# An antibody Fv against an AraC family regulator

The target was an AraC family transcriptional regulator from Niallia taxi.

Target sequence: MARLADKQRNNVAPSNSYIKKALTFIHQHYDCDIQVKDIASILNLHPGYFHRIFKQHIGCTVMEYLSSVRMDKAKMLLSDTDISISDVPDYVGINSTQYFSALFKKHTLETPLLYRRKHQTIRNTIPRDDVIIENSSYNFTPF

Starting Fv, numbered sequentially along its heavy (H:) and light (L:) chains: VH: QVQLQQSGTELKKPGASVKISCKATGYTITEDDMEWIKQRPGHGLEWIGEIFPEDGVTNYNENFKGKATFTANTSSNTVYMQLSSLTSEDSAVYYCARDYNGIYFDYWGQGTLVTVSA VL: DIVMTQSQKFMSTSVGDRVSVTCKASQNVNNSVAWYQEKPGQSPKTLIYSASKRASGVPDRFTGSASGTDFTLTITNVQSEDLAEYFCQQLSGPTITFGGGTKLEIK

Here is the predicted structure of the unmutated complex.
Amino acid sequence: MARLADKQRNNVAPSNSYIKKALTFIHQHYDCDIQVKDIASILNLHPGYFHRIFKQHIGCTVMEYLSSVRMDKAKMLLSDTDISISDVPDYVGINSTQYFSALFKKHTLETPLLYRRKHQTIRNTIPRDDVIIENSSYNFTPF
Amino acid sequence: QVQLQQSGTELKKPGASVKISCKATGYTITEDDMEWIKQRPGHGLEWIGEIFPEDGVTNYNENFKGKATFTANTSSNTVYMQLSSLTSEDSAVYYCARDYNGIYFDYWGQGTLVTVSA
Amino acid sequence: DIVMTQSQKFMSTSVGDRVSVTCKASQNVNNSVAWYQEKPGQSPKTLIYSASKRASGVPDRFTGSASGTDFTLTITNVQSEDLAEYFCQQLSGPTITFGGGTKLEIK
């Protein structure tokens, strides 16, 4: 079988297959410490080559894509659960609460706290109006 | 306006090394990858390799492993290539080029002439 | 490594003519092919990417096409400023490779 003879697994025909496998891996393991070299190793590809074909097909880097997946999952945790905001970074594979907050705000234009208050799909049991006068509606500030 | 400005002409003796700089303006080097290309008369264009300044990952043409080393300094927005153990076969024009998403090299430096002679 | 072969090293043409520069890849490159123009004393400039797409600012008279592993750069209504060397390039494999070049002379 020709696969065993190929160094770097650089066959042109399977490029889309490598990308599909990489995306699947990222979506299944986003909560782990993943680097480009880890995914490249699973695909039996050189990290630099993998980086280039990933950008070629996806339009962004592996790490940018991973961050986007993590932020999408963070949104779901903030809107659909009561997991403490301070615990959300760990659930999405980010070690630093400060870094998580900055990244989240960069991606959503809202702090994690503001995002939860505006988008939570479960009922707040104790309404807070940090930015609105106590009354009233769940989830929104008028700003 | 994207521009890649390379360091100037180098005259070197065999066995020396040289470090060529490629300073980017008009974009941040962590946004796109940087490629290095060698051109000798009669040998056409030869790809040396690439660096991904975002995380420092490199990919070298096998013919240049041990010869070329890429580095980046993101604070100066500059990529470097060092060539070691120079021989007369290293005499060439060297280009840096920005790789737009792995699709093509959209901006090229002006080239750096390296001449190796006793 | 994927070999890009430009079998014609020299071509001669006249202003107003149509000329085609050819390039053959040694294997499938998924149309990850670019064409470059290098004028005397200047750095290379991209004309075509993804086998058939024109880079920004490139005149309509430059077109790229592909059939399997055969790639063609066509120049219609050739102008005197088209005097240059033309290179194909593949970006599909682990090692990026260039064709040997085709020098276009304008009579």
């Amino acid at each position: 079988m020709a696969r065993l003879a190929d160094k770097q697994r650089n066959n042109v025909a399977p490029s889309n297959s490598y990308i599909k496998k990489a995306l699947t891996f990222i979506h299944q393991h986003y909560d782990c410490d993943i680097q480009v070299k880890d995914i490249a190793s699973i695909l039996n590809l050189h990290p630099g080559y993998f980086h280039r074909i990933f950008k070629q097909h996806i339009g962004c880097t592996v790490m940018e894509y991973l961050s986007s997946v993590r932020m999408d999952k963070a949104k779901m945790l903030l809107s659909d659960t009561d997991i403490s905001i301070s615990d959300v970074p760990d659930y999405v594979g980010i070690n630093s609460t400060q870094y998580f907050s900055a990244l989240f705000k960069k991606h959503t234009l809202e702090t994690p706290l503001l995002y939860r208050r505006k988008h939570q799909t479960i009922r707040n049991t104790i309404p807070r109006d940090d930015v609105i006068i106590e009354n009233s509606s769940y989830n929104f500030t008028p700003f | 306006q994207v521009q890649l400005q390379q360091s100037g002409t180098e005259l070197k003796k065999p066995g020396a090394s040289v470090k060529i700089s490629c300073k980017a303006t008009g974009y941040t080097i962590t946004e796109d990858d940087m490629e290095w290309i060698k051109q000798r008369p009669g040998h056409g264009l030869e790809w040396i390799g690439e660096i991904f300044p975002e995380d420092g990952v490199t990919n070298y043409n096998e013919n240049f492993k041990g010869k070329a080393t890429f580095t980046a300094n993101t604070s100066s927005n500059t990529v470097y290539m060092q060539l070691s153990s120079l021989t007369s076969e290293d005499s060439a024009v060297y280009y840096c080029a920005r790789d737009y998403n792995g699709i093509y090299f959209d901006y090229w430096g002006q080239g750096t002439l390296v001449t190796v002679s006793a | 490594d994927i070999v890009m072969t430009q079998s014609q090293k020299f071509m001669s043409t006249s202003v107003g003519d149509r000329v085609s520069v050819t390039c053959k890849a040694s294997q499938n490159v998924n149309n990850s092919v670019a064409w470059y123009q290098e004028k005397p004393g200047q750095s290379p400039k991209t004309l075509i990417y993804s086998a058939s797409k024109r880079a920004s600012g490139v005149p309509d008279r430059f077109t790229g096409s592909a059939s399997g592993t055969d790639f063609t750069l066509t120049i219609t209504n050739v102008q005197s400023e088209d005097l240059a060397e033309y290179f194909c390039q593949q970006l599909s494999g682990p090692t990026i490779t260039f064709g040997g070049g085709t020098k276009l002379e304008i009579k």

All structures and effects on binding described here were computed predictions, not measurements.

## The CDR-L3 and CDR-H3 loops

The first mutant was L:L91W/L:I96W, in CDR-L3. The backbone of L:Leu91 had hydrogen-bonded to target Arg52 and Gln56, while L:Ile96 had rested against that arginine. The calculation strongly disfavored the pair and gave no reliable binding mode. Two indole rings were probably too bulky for a loop lying so close to the target.

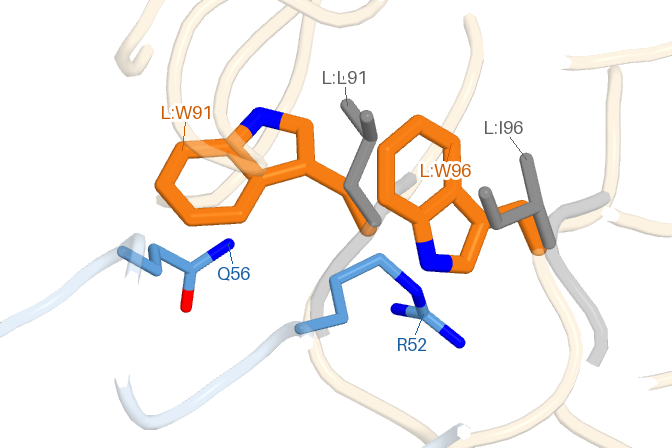
L:L91W/L:I96W overlaid on the starting pose near target Arg52 and Gln56, with old side chains gray, new ones orange and target residues blue. Only one of the repeated predictions is pictured each time, with dashes for its possible hydrogen bonds; only those that persist from model to model count as bonds in the text.

H:G102K placed a lysine in CDR-H3, where the glycine backbone had hydrogen-bonded to target Gln56. It was predicted to impair binding severely, and the Fv could not be placed with confidence. Glycine permits close approaches and unusual backbone angles, either of which this loop may have needed.

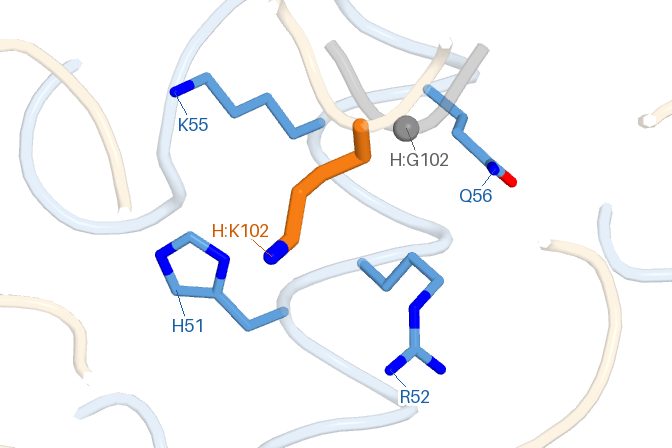
H:G102K with target His51, Arg52, Lys55 and Gln56.

L:N30D/L:L91R changed a CDR-L1 asparagine that had grazed target Ala13 and Ser15, along with the leucine whose backbone bonded to target Arg52 and Gln56. The mutant was computed to be unfavorable, and its pose was uncertain. Repulsion between the new arginine and target Arg52 was plausible, although the aspartate could also have contributed.

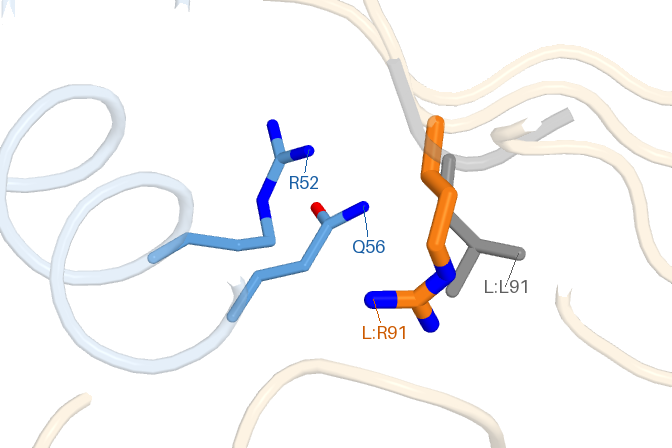
L:L91R beside target Arg52 and Gln56.

## The CDR-H2 surface

H:F52L replaced a CDR-H2 ring that had lain against target Gly48 and His51. The calculation disfavored it, and no dependable complex emerged. A branched leucine probably covered this stretch of helix less well than a flat aromatic ring.

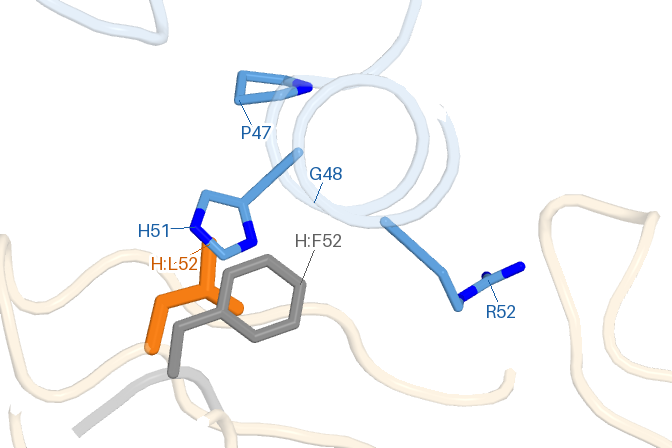
H:F52L with target Pro47, Gly48, His51 and Arg52.

In the same loop, H:D55E/H:V57I enlarged each side chain by one carbon. H:Asp55 had brushed target Val36, and H:Val57 had packed against target Pro47. The pair was predicted to improve binding, and this mutant replaced the starting Fv as the working design. H:Ile57 reached target Val36 as well as Pro47, while H:Glu55 lightly touched target Val36 and Met63. The extra reach probably improved hydrophobic packing, though neither mutation was tested alone.

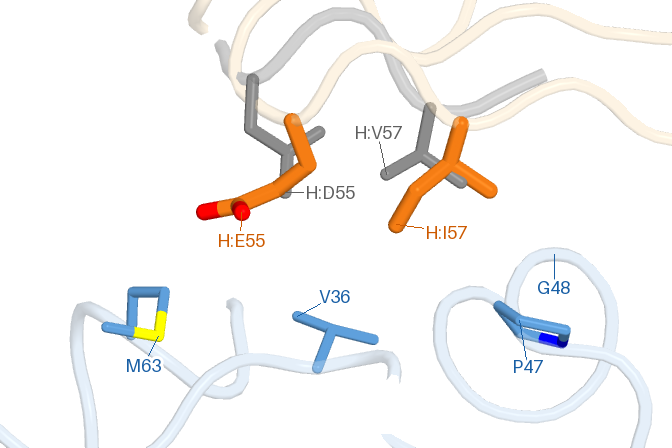
H:D55E/H:V57I with target Val36, Pro47, Gly48 and Met63.

## The glycines of CDR-L3 and CDR-H3

Next came L:N30L/L:G93Y. L:Asn30 had only skimmed target Ala13 and Ser15, whereas the L:Gly93 backbone had hydrogen-bonded to target Arg52. The combination was computed to be highly unfavorable and yielded no trustworthy pose. Tyrosine may have distorted the CDR-L3 turn, but its effect could not be separated from that of the leucine.

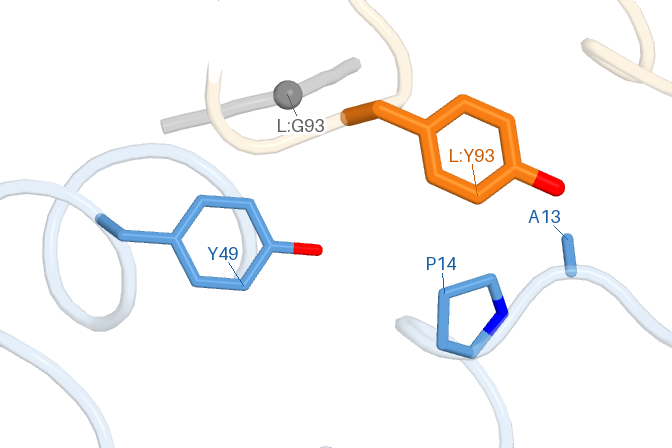
L:G93Y near target Ala13, Pro14 and Tyr49.

H:G102W/L:L91D altered residues whose backbones had both bonded to target Gln56, with L:Leu91 also engaging target Arg52. Predicted binding was greatly impaired, and the complex was poorly defined. As with the earlier lysine, a large side chain may not have fitted in place of H:Gly102, although the light-chain aspartate might have shared the blame.

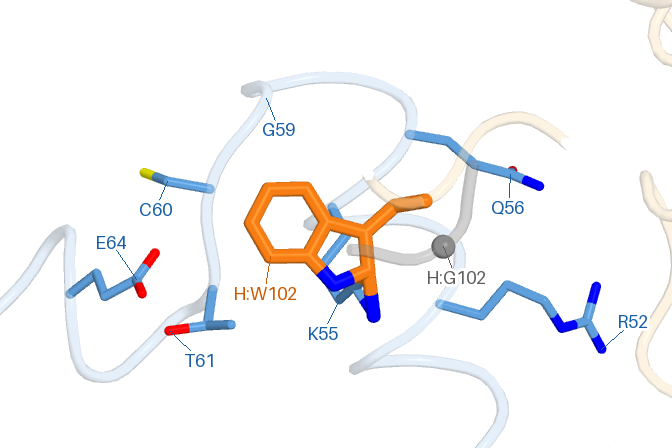
H:G102W amid target residues including Arg52, Lys55, Gln56 and Thr61.

## Around target His51 and Arg52

H:F52Y added a hydroxyl to the ring that, in the working design, lay against target His51 and Thr61. The calculation favored it, and it was kept. Tyrosine retained the same packing partners. Elsewhere, H:Asp33 regained the salt bridge to target Lys55 seen in the starting complex, and L:Gln27 lost its contact with target Val12. Together with the leucine result, this suggested a preference for an aromatic ring, although no new bond from the hydroxyl explained the gain.

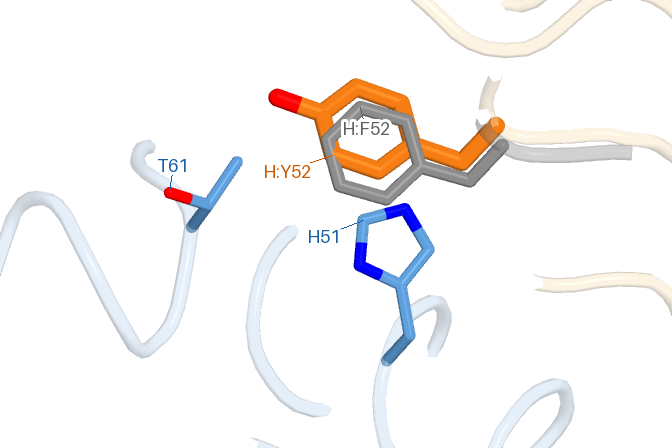
H:F52Y beside target His51 and Thr61.

H:I57F/L:G93L changed an isoleucine that by then contacted target Val36 and His51, and the glycine whose backbone bonded to target Arg52. This mutant was heavily disfavored by the calculation, with no convincing placement of the Fv. Both replacements of L:Gly93 had now accompanied large predicted losses, suggesting little room there, but each came with a second mutation, and the phenylalanine may itself have been too large.

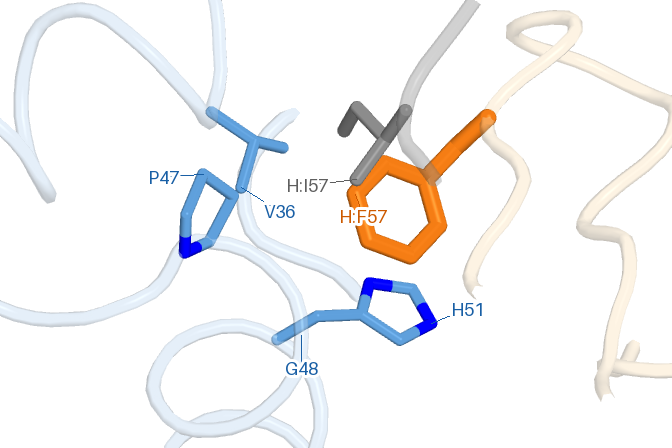
H:I57F with target Val36, Pro47, Gly48 and His51.

## The heavy-chain loops and target Lys55

H:Y104A removed a CDR-H3 ring that had made no persistent contact with the target. Predicted binding was essentially unchanged, and the working design kept its tyrosine. Alanine made no lasting contact either, although L:Asn30 gained a hydrogen bond to target Ser15. The ring apparently contributed little to the interface.

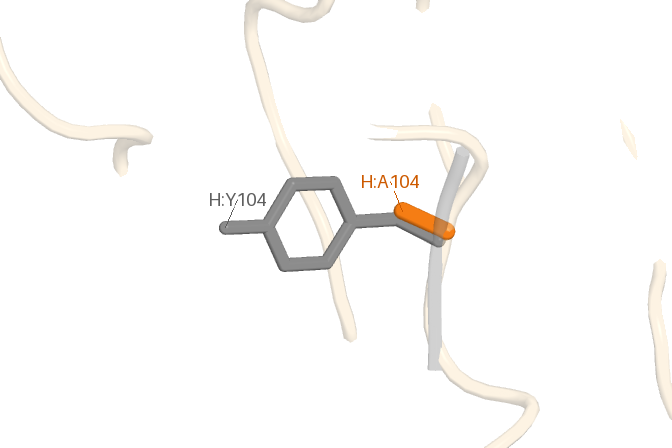
H:Y104A, with no target residue near enough to draw.

H:E54K/H:D99Y reversed the charge of a CDR-H2 glutamate that lacked a stable target partner and replaced a CDR-H3 aspartate that had grazed target Arg52. The pair was computed to be favorable and entered the working design. H:Tyr99 packed against target Arg52 and hydrogen-bonded to target Gln56, while H:Gly102 lost its backbone bond to that glutamine. H:Lys54 found no stable partner. The tyrosine contacts offered one explanation, but the charge reversal might also have helped, since H:Glu54 had sat near target Glu64 in the starting complex.

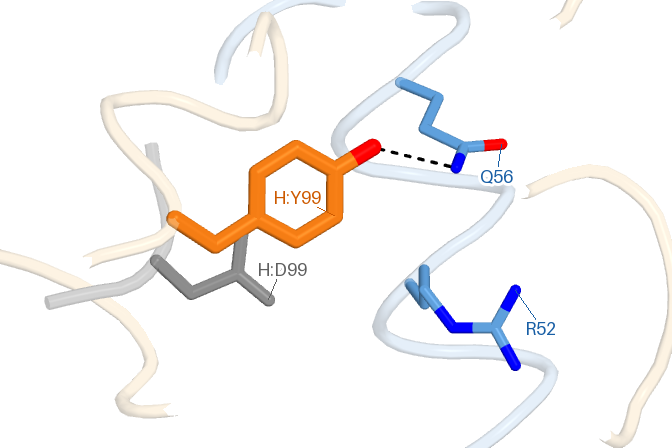
H:D99Y beside target Arg52 and Gln56.

H:D33W/H:N101D followed. In CDR-H1, H:Asp33 had formed a hydrogen bond to target His51 and a salt bridge to target Lys55, while H:Asn101 had lightly touched target Lys55 and Gly59. The mutations were predicted to impair binding sharply and left the pose unresolved. Exchanging a well-paired carboxylate for a bulky indole was a likely cause, though the new aspartate may have added to the loss.

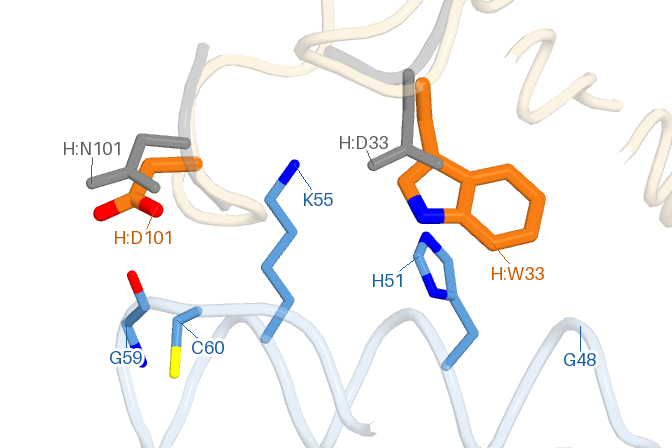
H:D33W/H:N101D overlaid on the earlier pose, with target Gly48, His51, Lys55, Gly59 and Cys60.

H:D32H/H:E50S/H:Y99D/L:L91A changed several loops at once. H:Asp32 and H:Glu50 had formed salt bridges to target Lys55 and Arg52, respectively. H:Tyr99 and the L:Leu91 backbone had each engaged target Arg52 and Gln56. The calculation favored the combination, which became the working design.

Neither H:His32 nor H:Ser50 held a steady contact, but the restored H:Asp99 formed a salt bridge to target Lys55, and H:Gly102 recovered its bond to target Gln56. L:Ala91 preserved the backbone bonds, so these did not require leucine. H:Asp99 may have taken over the role of H:Asp32, though no single mutation could be credited. Salt bridges visible in a model could thus be given up within a favorable set of mutations.

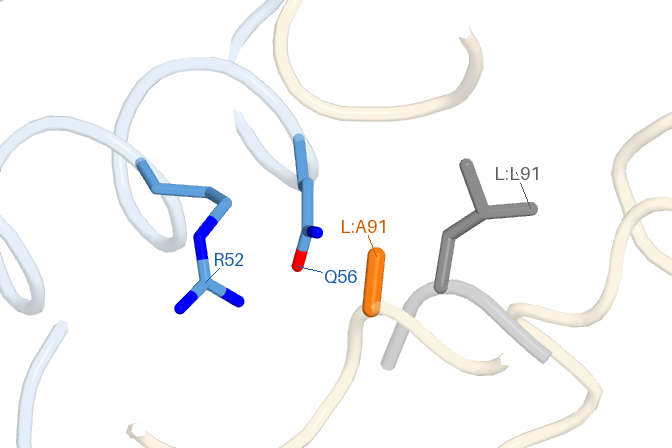
L:L91A beside target Arg52 and Gln56.

H:N101D was then tried alone, at a residue whose main chain hydrogen-bonded to that of target Gln56. It was computed to be unfavorable. The bond survived, so the contacts did not explain the result. One possibility was the cost of partly shielding a new charge from water without giving it a firm partner.

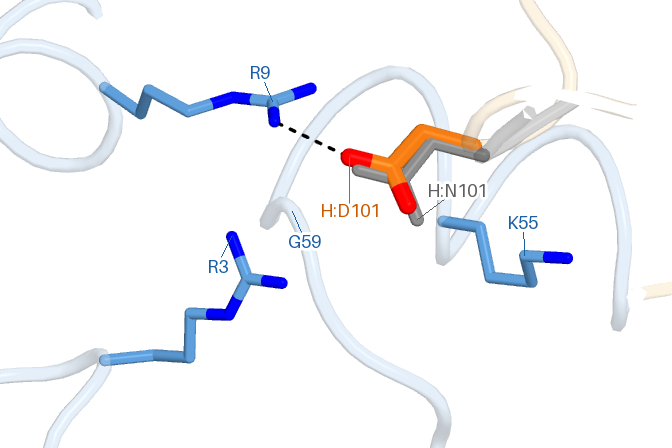
H:N101D with target Arg3, Arg9, Lys55 and Gly59.

## CDR-H1 and the CDR-L3 backbone

H:D33W/L:I96P replaced the aspartate that had engaged target His51 and Lys55 and the isoleucine that had leaned on target Arg52. The calculation strongly disfavored the mutant. The Fv adopted a different pose, with H:Trp33 against target Lys20, Leu23 and Thr24, and L:Pro96 just reaching target Asn16. These new contacts probably reflected disruption of the original interface, to which either mutation could have contributed.

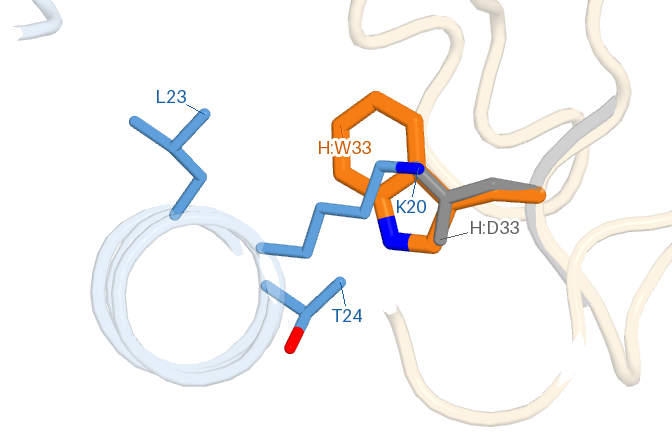
H:D33W near target Lys20, Leu23 and Thr24, with the earlier Fv overlaid on the mutant.

L:A91G/L:T95P altered the alanine whose backbone bonded to target Arg52 and Gln56, and a threonine in glancing contact with that arginine. A large impairment of binding was predicted, and no pose was reliable. Glycine loosens a backbone and proline restricts it, so either could have disturbed the shape of CDR-L3.

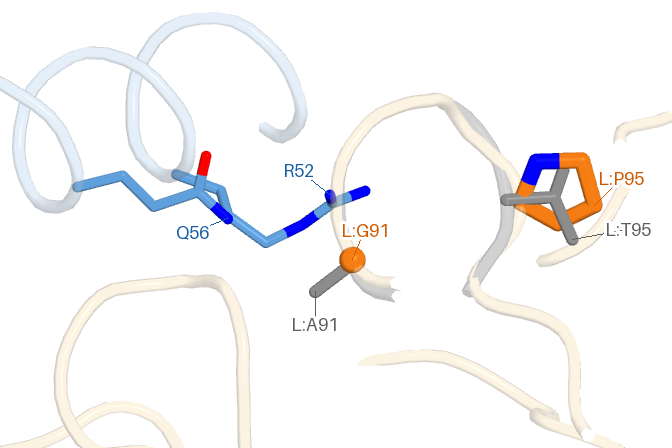
L:A91G/L:T95P overlaid on the earlier pose beside target Arg52 and Gln56.

## The interface as a whole

The best design carried H:D32H/H:E50S/H:F52Y/H:E54K/H:D55E/H:V57I/L:L91A and was predicted to bind far better than the starting Fv, in a confidently modelled pose.

Final sequence: VH: QVQLQQSGTELKKPGASVKISCKATGYTITEHDMEWIKQRPGHGLEWIGSIYPKEGITNYNENFKGKATFTANTSSNTVYMQLSSLTSEDSAVYYCARDYNGIYFDYWGQGTLVTVSA VL: DIVMTQSQKFMSTSVGDRVSVTCKASQNVNNSVAWYQEKPGQSPKTLIYSASKRASGVPDRFTGSASGTDFTLTITNVQSEDLAEYFCQQASGPTITFGGGTKLEIK

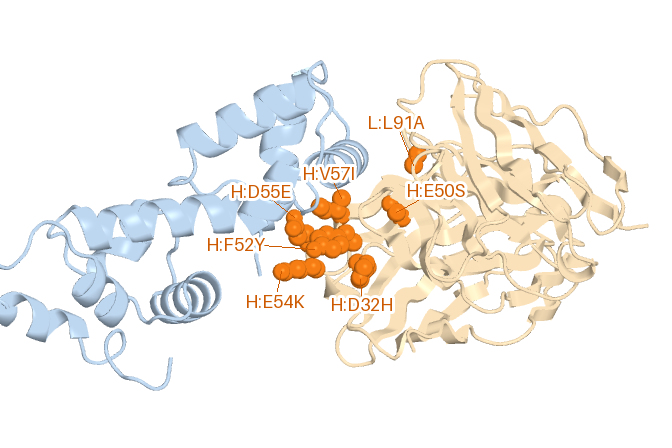
The whole final complex, with the target pale blue, the Fv pale orange and side chains that differ from the start as orange spheres.

The predictions favored a binder that met the target helix around His51, Arg52, Lys55 and Gln56 with close backbone contacts and well-placed acids. H:Asp33 and H:Asp99 paired with target Lys55, and the backbones of H:Asn101 and H:Gly102 held target Gln56. The main chain from L:Ala91 to L:Pro94 bonded to target Tyr49, Arg52 and Gln56, supported by nonpolar packing from L:Pro94 and L:Ile96.

In CDR-H2, the calculation preferred an aromatic ring, best as H:Tyr52, against target His51 and Thr61. It also favored the slightly longer pair H:Glu55 and H:Ile57, which reached target Met63 and Val36, respectively, while the unchanged H:Asn59 covered target His46 and Gly48.

The predictions argued against large side chains at H:Gly102, leucine in place of the H:Tyr52 ring, and an acid at H:Asn101. On the weaker evidence of paired mutations, they also discouraged tryptophan at H:Asp33 or L:Ile96, bulk at L:Gly93, a charged residue, tryptophan or glycine at L:Ala91, and new prolines in CDR-L3.